Student: The target is a putative bacterial transcriptional regulator: MTDRFDSEAFYAALNAARLSKQMTWKDVAEEAGIAASTLSRIGHGAKPDVNGLAALLAWSNLKAEDFIRGAKTEEAEPLAKITALLRADPHLSTQNAQLMENIVISTYNKLRGT

The starting minibinder is: SNEEKKERKKKKKRIKQLRELKRFLKKLIKKLKEQGADEPENKMLIKQNKGVIKYVDQRIASLEALIN

A model of the two together, with the target as the first chain:
Amino acid sequence: MTDRFDSEAFYAALNAARLSKQMTWKDVAEEAGIAASTLSRIGHGAKPDVNGLAALLAWSNLKAEDFIRGAKTEEAEPLAKITALLRADPHLSTQNAQLMENIVISTYNKLRGT
Amino acid sequence: SNEEKKERKKKKKRIKQLRELKRFLKKLIKKLKEQGADEPENKMLIKQNKGVIKYVDQRIASLEALIN
Repeated sequence: MTDRFDSEAFYAALNAARLSKQMTWKDVAEEAGIAASTLSRIGHGAKPDVNGLAALLAWSNLKAEDFIRGAKTEEAEPLAKITALLRADPHLSTQNAQLMENIVISTYNKLRGT
Repeated sequence: SNEEKKERKKKKKRIKQLRELKRFLKKLIKKLKEQGADEPENKMLIKQNKGVIKYVDQRIASLEALIN
């Protein structure tokens, strides 16, 4: 059984938000008010604790519900199809696929936050 | 040969998927412009999504050349 909170999708969306704001991960940690080591652990698969999650959501303006597996949103299925398409492309390096995925996720979340 | 037919079908399916992606990206860009094209974050996202579209167009062109 996979965890209900999709930490990988959450981190990908944070990275897209970071890139759209032209920030380093150190800048993100400072602005969100969390330790840089906390962000590093989340990037390696650790689940954020409640306080860390709240800080990063407030900083990024992301919605927690987008990262809860099984939660329904009217826009989630098109995003999932697109990320799968990018990840399956044999002509994209893993790094470039992740970058393009992050761009789309960040855009989607920006449009929802307004 | 059977292998050639399988490869051609895979390429056509991939082209269809890439065209669907492009349509979705164009919708995202349109919505960003409606929200505020001059807003700094929207300008950056529009540029980034246009970059993804450029890659998609290049991939479609490459695949079409291999089919034709």

Every structure and change in binding discussed here is predicted, not measured.

Is binding preserved in a design with the binder swaps L32Q and E41H?

Tutor: No, predicted binding is greatly reduced. Binder L32 originally rests against target T107 and L111, and binder E41 against target K110, but the variant cannot be placed reliably. Losing a hydrophobic side chain may be responsible, though the paired swaps leave that open. The starting design remains the current lead, and only improvements carry forward.

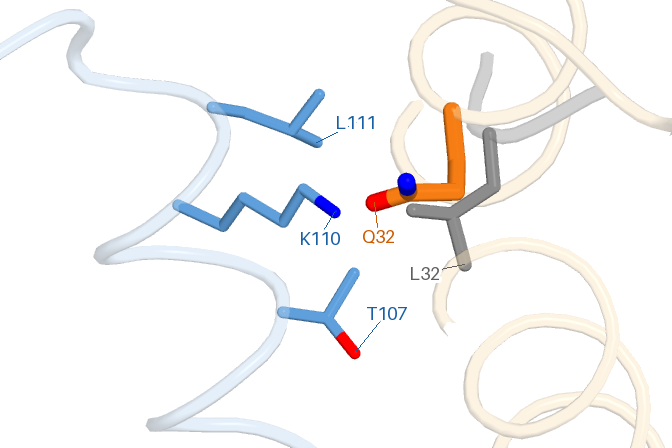
L32Q near target T107, K110 and L111, with the old side chain gray, the new one orange and target residues blue. Throughout, dashed lines are the polar contacts of just the one model drawn; only those that persist from model to model count as bonds in the text.

Student: Is the binder improved by L32V?

Tutor: It appears not; modelled binding hardly changes. The shorter valine loses target T107 but still reaches L111, suggesting that a smaller hydrophobic residue suffices.

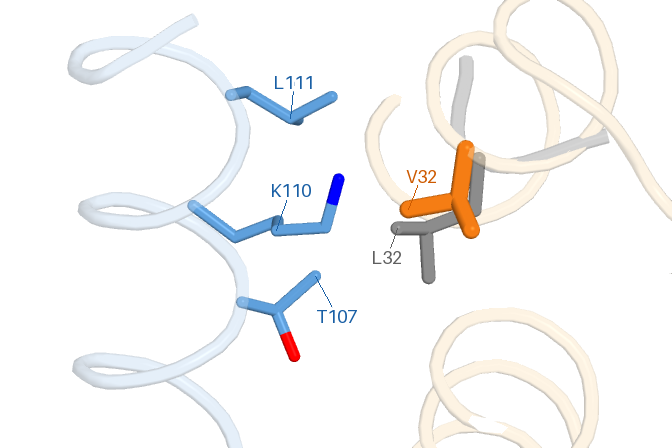
L32V near target T107, K110 and L111.

Student: If we introduce Y55W, should we expect improvement?

Tutor: No, expect no meaningful change. This second-helix tyrosine hydrogen-bonds to target D89 and lies against L92 and M100. Tryptophan touches all three and adds target L86, but loses the hydrogen bond, perhaps an even trade.

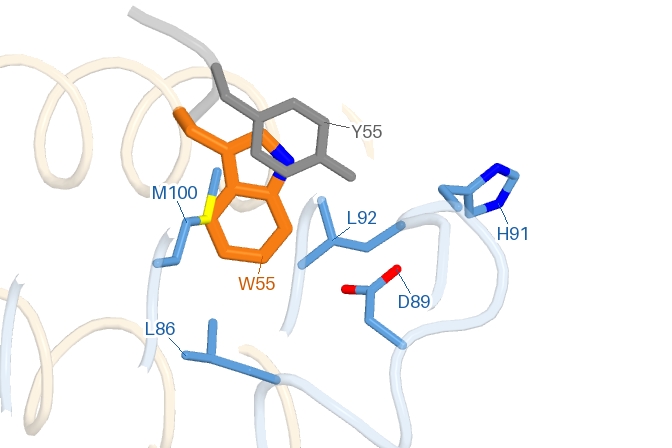
Y55W among target L86, D89, L92 and M100.

Student: Real talk, are Q17S and E41R bad news for binding?

Tutor: No, the prediction is neutral. Serine keeps the glutamine's contact with target L85, and arginine lies against target K110 as glutamate does. Charge at binder position 41 seems to matter little.

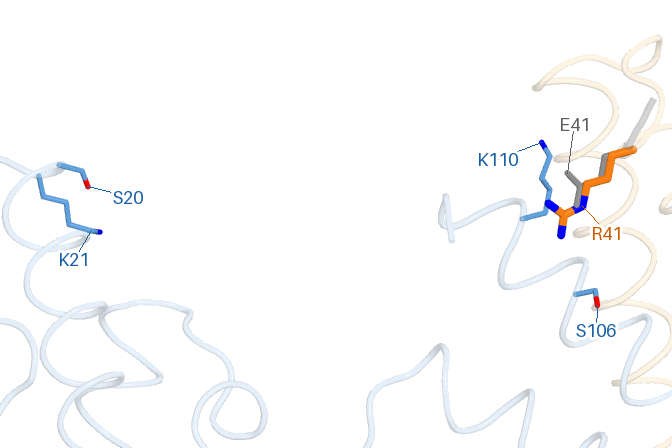
E41R near target S106 and K110.

Student: Does V52N weaken or strengthen the association?

Tutor: It is predicted to weaken it. Valine, on the second helix, meets target M100 and I103. Asparagine keeps only M100, and binder Y55 loses its hydrogen bond to target D89. A polar amide probably suits this greasy patch poorly.

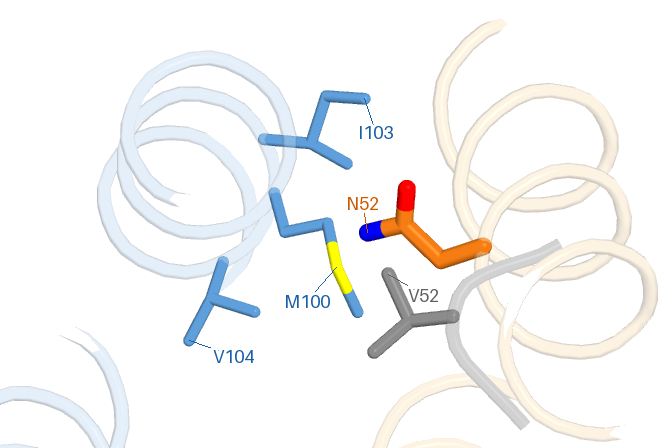
V52N beside target M100, I103 and V104.

Student: Does K31R give the target a stronger partner than the current lead?

Tutor: No, an equivalent one is predicted. Arginine retains the lysine's contact with target L111 and adds a salt bridge to E75, while binder F24 loses target Y108. Salt bridges often yield little when water competes for the charges, which may apply here.

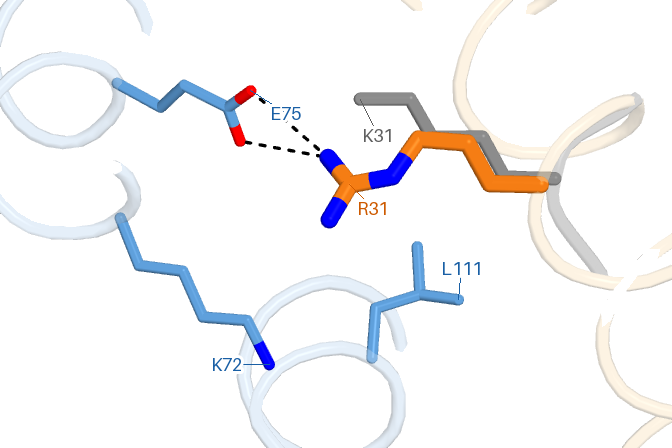
K31R near target E75 and L111.

Student: Is binding preserved with E41L?

Tutor: Yes, essentially preserved in the model. Leucine takes over the glutamate's contact with target K110, again suggesting that this position needs no negative charge.

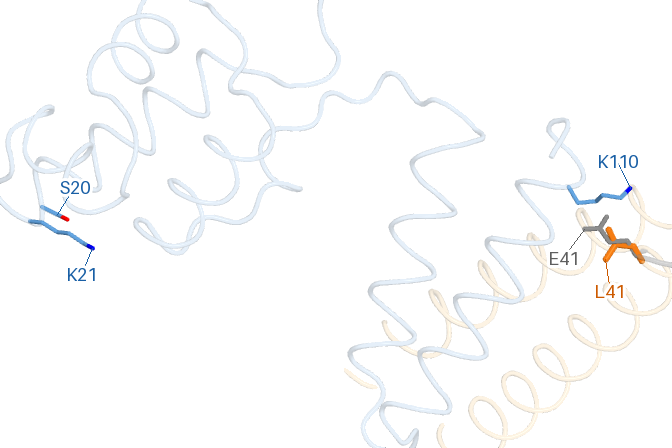
E41L near target S20, K21 and K110.

Student: Is the binder improved by E41D?

Tutor: It appears not; predicted binding stays level. The shorter aspartate only grazes target K110, so even the glutamate's contact looks dispensable.

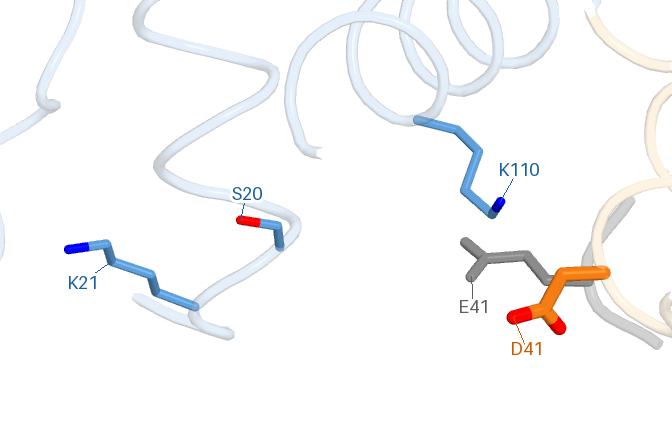
E41D near target S20, K21 and K110.

Student: Should we expect a better design from E41Y with N42E?

Tutor: No, expect much the same binding. Tyrosine leaves target K110 for target A13 and F67. Binder position 42 exchanges a hydrogen bond to K110 for a salt bridge, while binder Q35 loses its hydrogen bond to that lysine. These gains and losses may cancel.

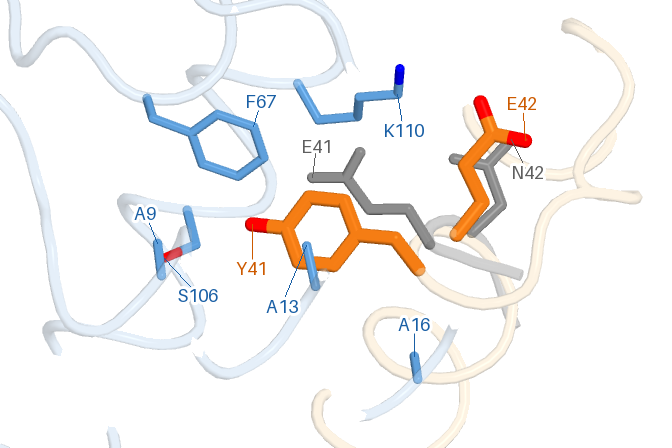
E41Y and N42E near target A13, F67 and K110, with the old binder laid onto the new pose.

Student: Is L25W bad news for binding?

Tutor: Yes, predicted binding suffers. This first-helix leucine touches target V104. Tryptophan reaches I82 as well, but binder Y55 loses its hydrogen bond to target D89. The bulky ring may disturb the surrounding fit, so an extra contact need not help.

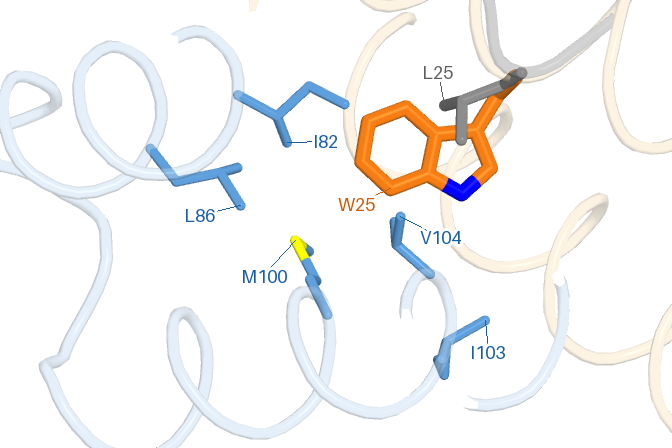
L25W among target I82, L86, M100 and V104.

Student: Do R14G and L32E together weaken or strengthen the association?

Tutor: They weaken it greatly in the prediction, leaving no dependable bound arrangement. In the current lead, R14 forms a salt bridge with target D89 and hydrogen-bonds to the backbone of target L85. Glycine removes that side chain and can loosen a helix, while glutamate puts a charge where leucine meets target T107 and L111. Either could do the damage.

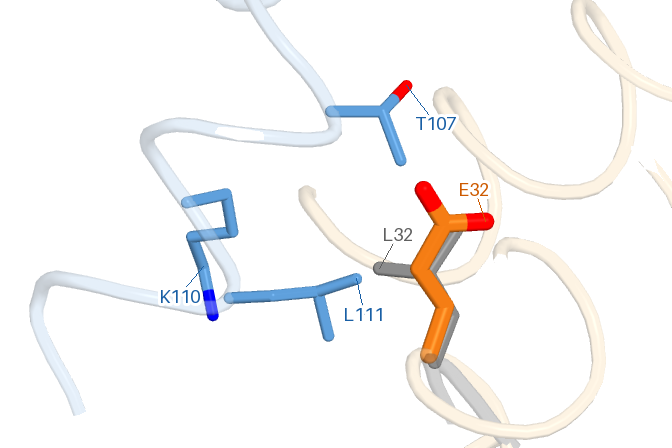
L32E near target T107, K110 and L111, with the variant laid onto the earlier design's pose.

Student: Would F24V with E39W give the target a stronger partner?

Tutor: No, a weaker one is expected. Binder F24 spans target P78, I82 and Y108, whereas valine reaches only I82. In the binder's loop, tryptophan gives up the salt bridge from E39 to target K110. Both losses plausibly contribute.

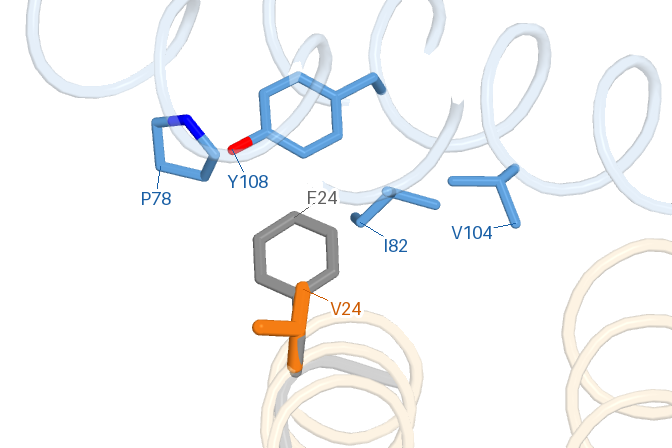
F24V among target P78, I82, V104 and Y108.

Student: Is binding preserved with L18I and R59K?

Tutor: Yes, computed binding is essentially preserved. Isoleucine settles against target L85, which the leucine only brushes. Lysine keeps the arginine's salt bridge to target D89 but loses its hydrogen bond and contact with target H91. The swaps may offset each other, or each may matter little.

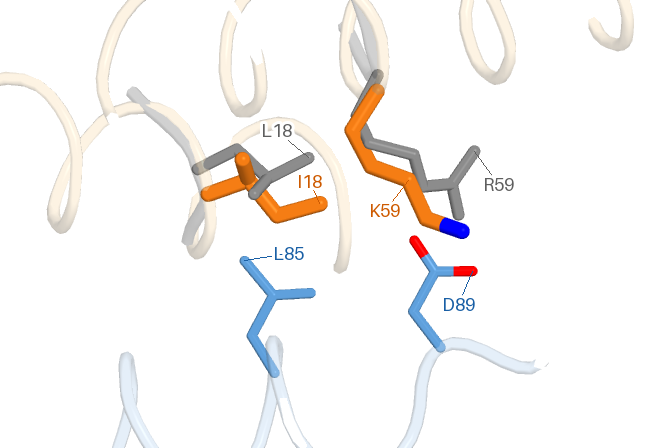
R59K and L18I near target L85 and D89, with the old binder laid onto the new pose.

Student: Is the binder improved by Q35W and Q48I?

Tutor: It appears not; predicted binding worsens sharply. In the current lead, Q35 on the first helix hydrogen-bonds to target K110 and T114, and Q48 on the second rests against target I103. The variant has no trustworthy placement, so its contacts cannot explain the drop. Replacing a hydrogen-bonding amide with a bulky ring may be the cause, but neither swap is tested alone.

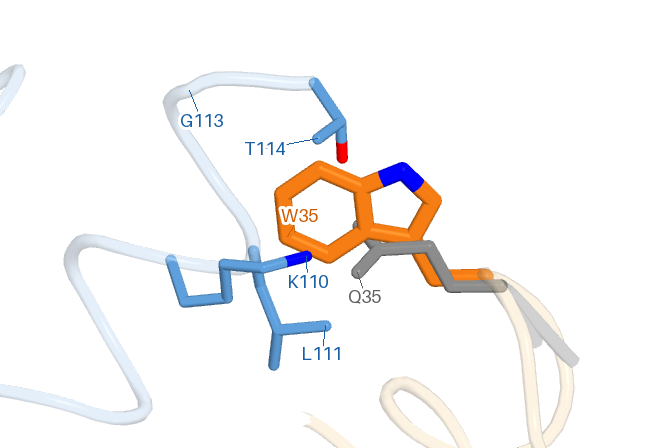
Q35W near target K110, L111 and T114, with the variant laid onto the earlier design's pose.

Student: If we introduce L28E and E39K, should we expect improvement?

Tutor: No, expect a decline. Like the leucine, glutamate meets target T107 and L111, but it brings a charge to a largely hydrophobic contact. E39K removes the salt bridge to target K110, and although binder E41 forms one instead, binder Q35 loses its hydrogen bond there. Neither swap can be blamed alone.

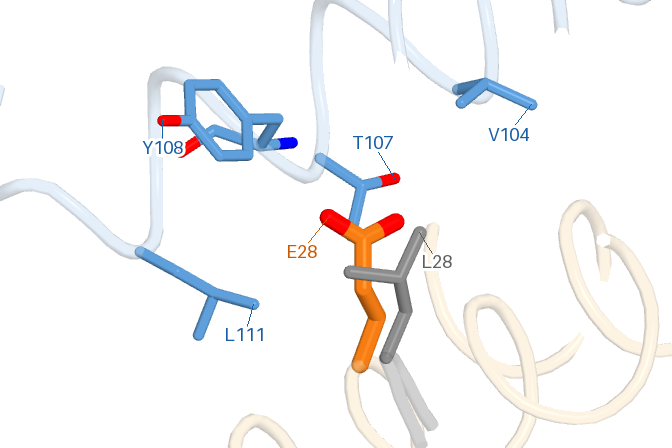
L28E beside target T107, Y108 and L111.

Student: Is L18Y bad news for binding?

Tutor: No, good news: predicted binding rises. Where leucine scarcely reaches target L85, tyrosine lies against it and hydrogen-bonds to target D89. Its ring and hydroxyl seem to suit a hydrophobic residue with an acidic neighbor. The earlier design with isoleucine also reaches L85 without a gain, hinting that the hydrogen bond matters, though that design has a second swap. The L18Y design becomes the current lead.

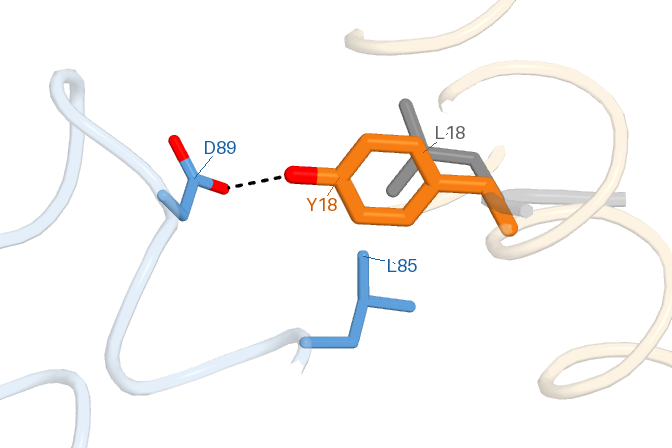
L18Y beside target L85 and D89.

Student: Do F24I and N42D, added to that lead, weaken or strengthen the association?

Tutor: They weaken it in the model. Here binder F24 contacts target P78, L79, I82 and V104, and isoleucine retains only I82. Aspartate turns the hydrogen bond from N42 to target K110 into a salt bridge, but binder Q35 and E41 lose hold of that lysine. Both designs lacking the F24 ring decline, which suggests that it matters, although neither isolates it.

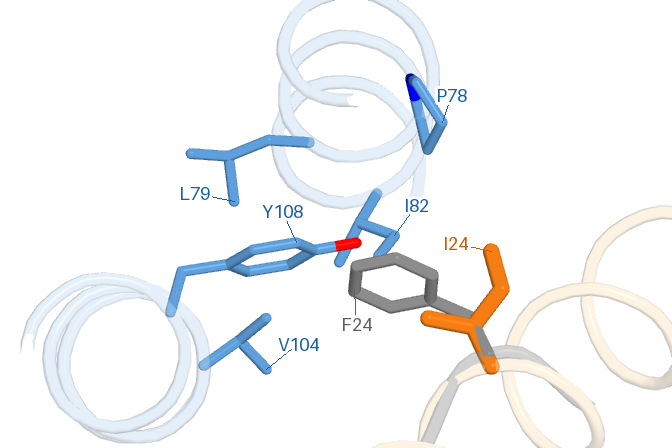
F24I among target P78, L79, I82 and V104.

Student: Do L21M and K31G give the target a stronger partner than the current lead?

Tutor: Yes, a stronger partner is predicted. Methionine keeps the leucine's contacts with target I82 and L85 and extends to L86, while glycine gives up most of the lysine's contact with target L111. Binder R14 also settles against target L85, and binder R59 loses its hydrogen bond to target H91. The longer, flexible methionine may fill the hydrophobic surface better, but the credit belongs to the pair, and both carry forward.

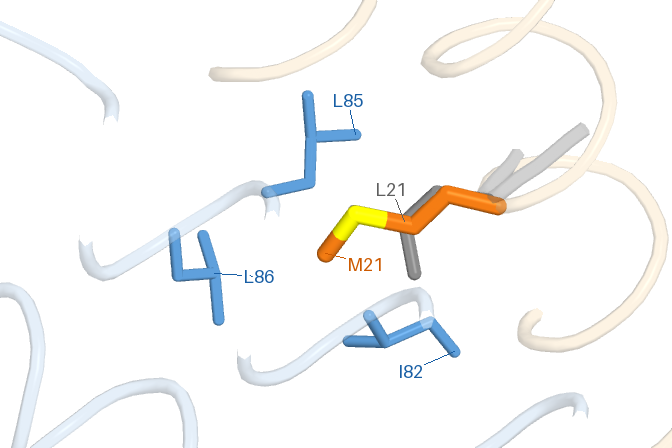
L21M beside target I82, L85 and L86.

Student: Which design is best overall?

Tutor: The one carrying L18Y, L21M and K31G, predicted to bind far better than the start: SNEEKKERKKKKKRIKQYREMKRFLKKLIKGLKEQGADEPENKMLIKQNKGVIKYVDQRIASLEALIN

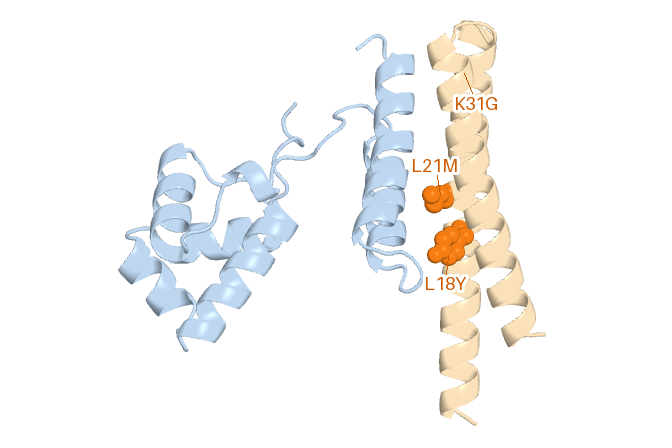
The whole final complex, with the target pale blue, the binder pale orange and the side chains changed by L18Y, L21M and K31G as orange spheres.

Student: What does this target want from a binder?

Tutor: The predictions favor a hydrophobic face with polar partners at its ends. On the binder's first helix, M21, F24, L25, L28 and L32 cover the target from P78, I82, L85 and L86 to V104, T107, Y108 and L111. Position 24 seems to want an aromatic ring, 25 prefers leucine to tryptophan, and 32 accepts leucine or valine. On the second helix, nonpolar V52 suits target M100 and I103.

At one end, target D89 takes hydrogen bonds from binder Y18 and Y55 and a salt bridge from R59, with tyrosine at 18 the only gain traced to a single swap. At the other, target K110 pairs with binder Q35, E39 and N42, while position 41 tolerates varied chemistry.

The predictions argue against asparagine at binder position 52 and excess bulk at 25. Less certainly, because those swaps come in pairs, they disfavor polar or charged residues at 28 and 32, shrinking F24, losing R14 or the acid at 39, and combining Q35W with Q48I.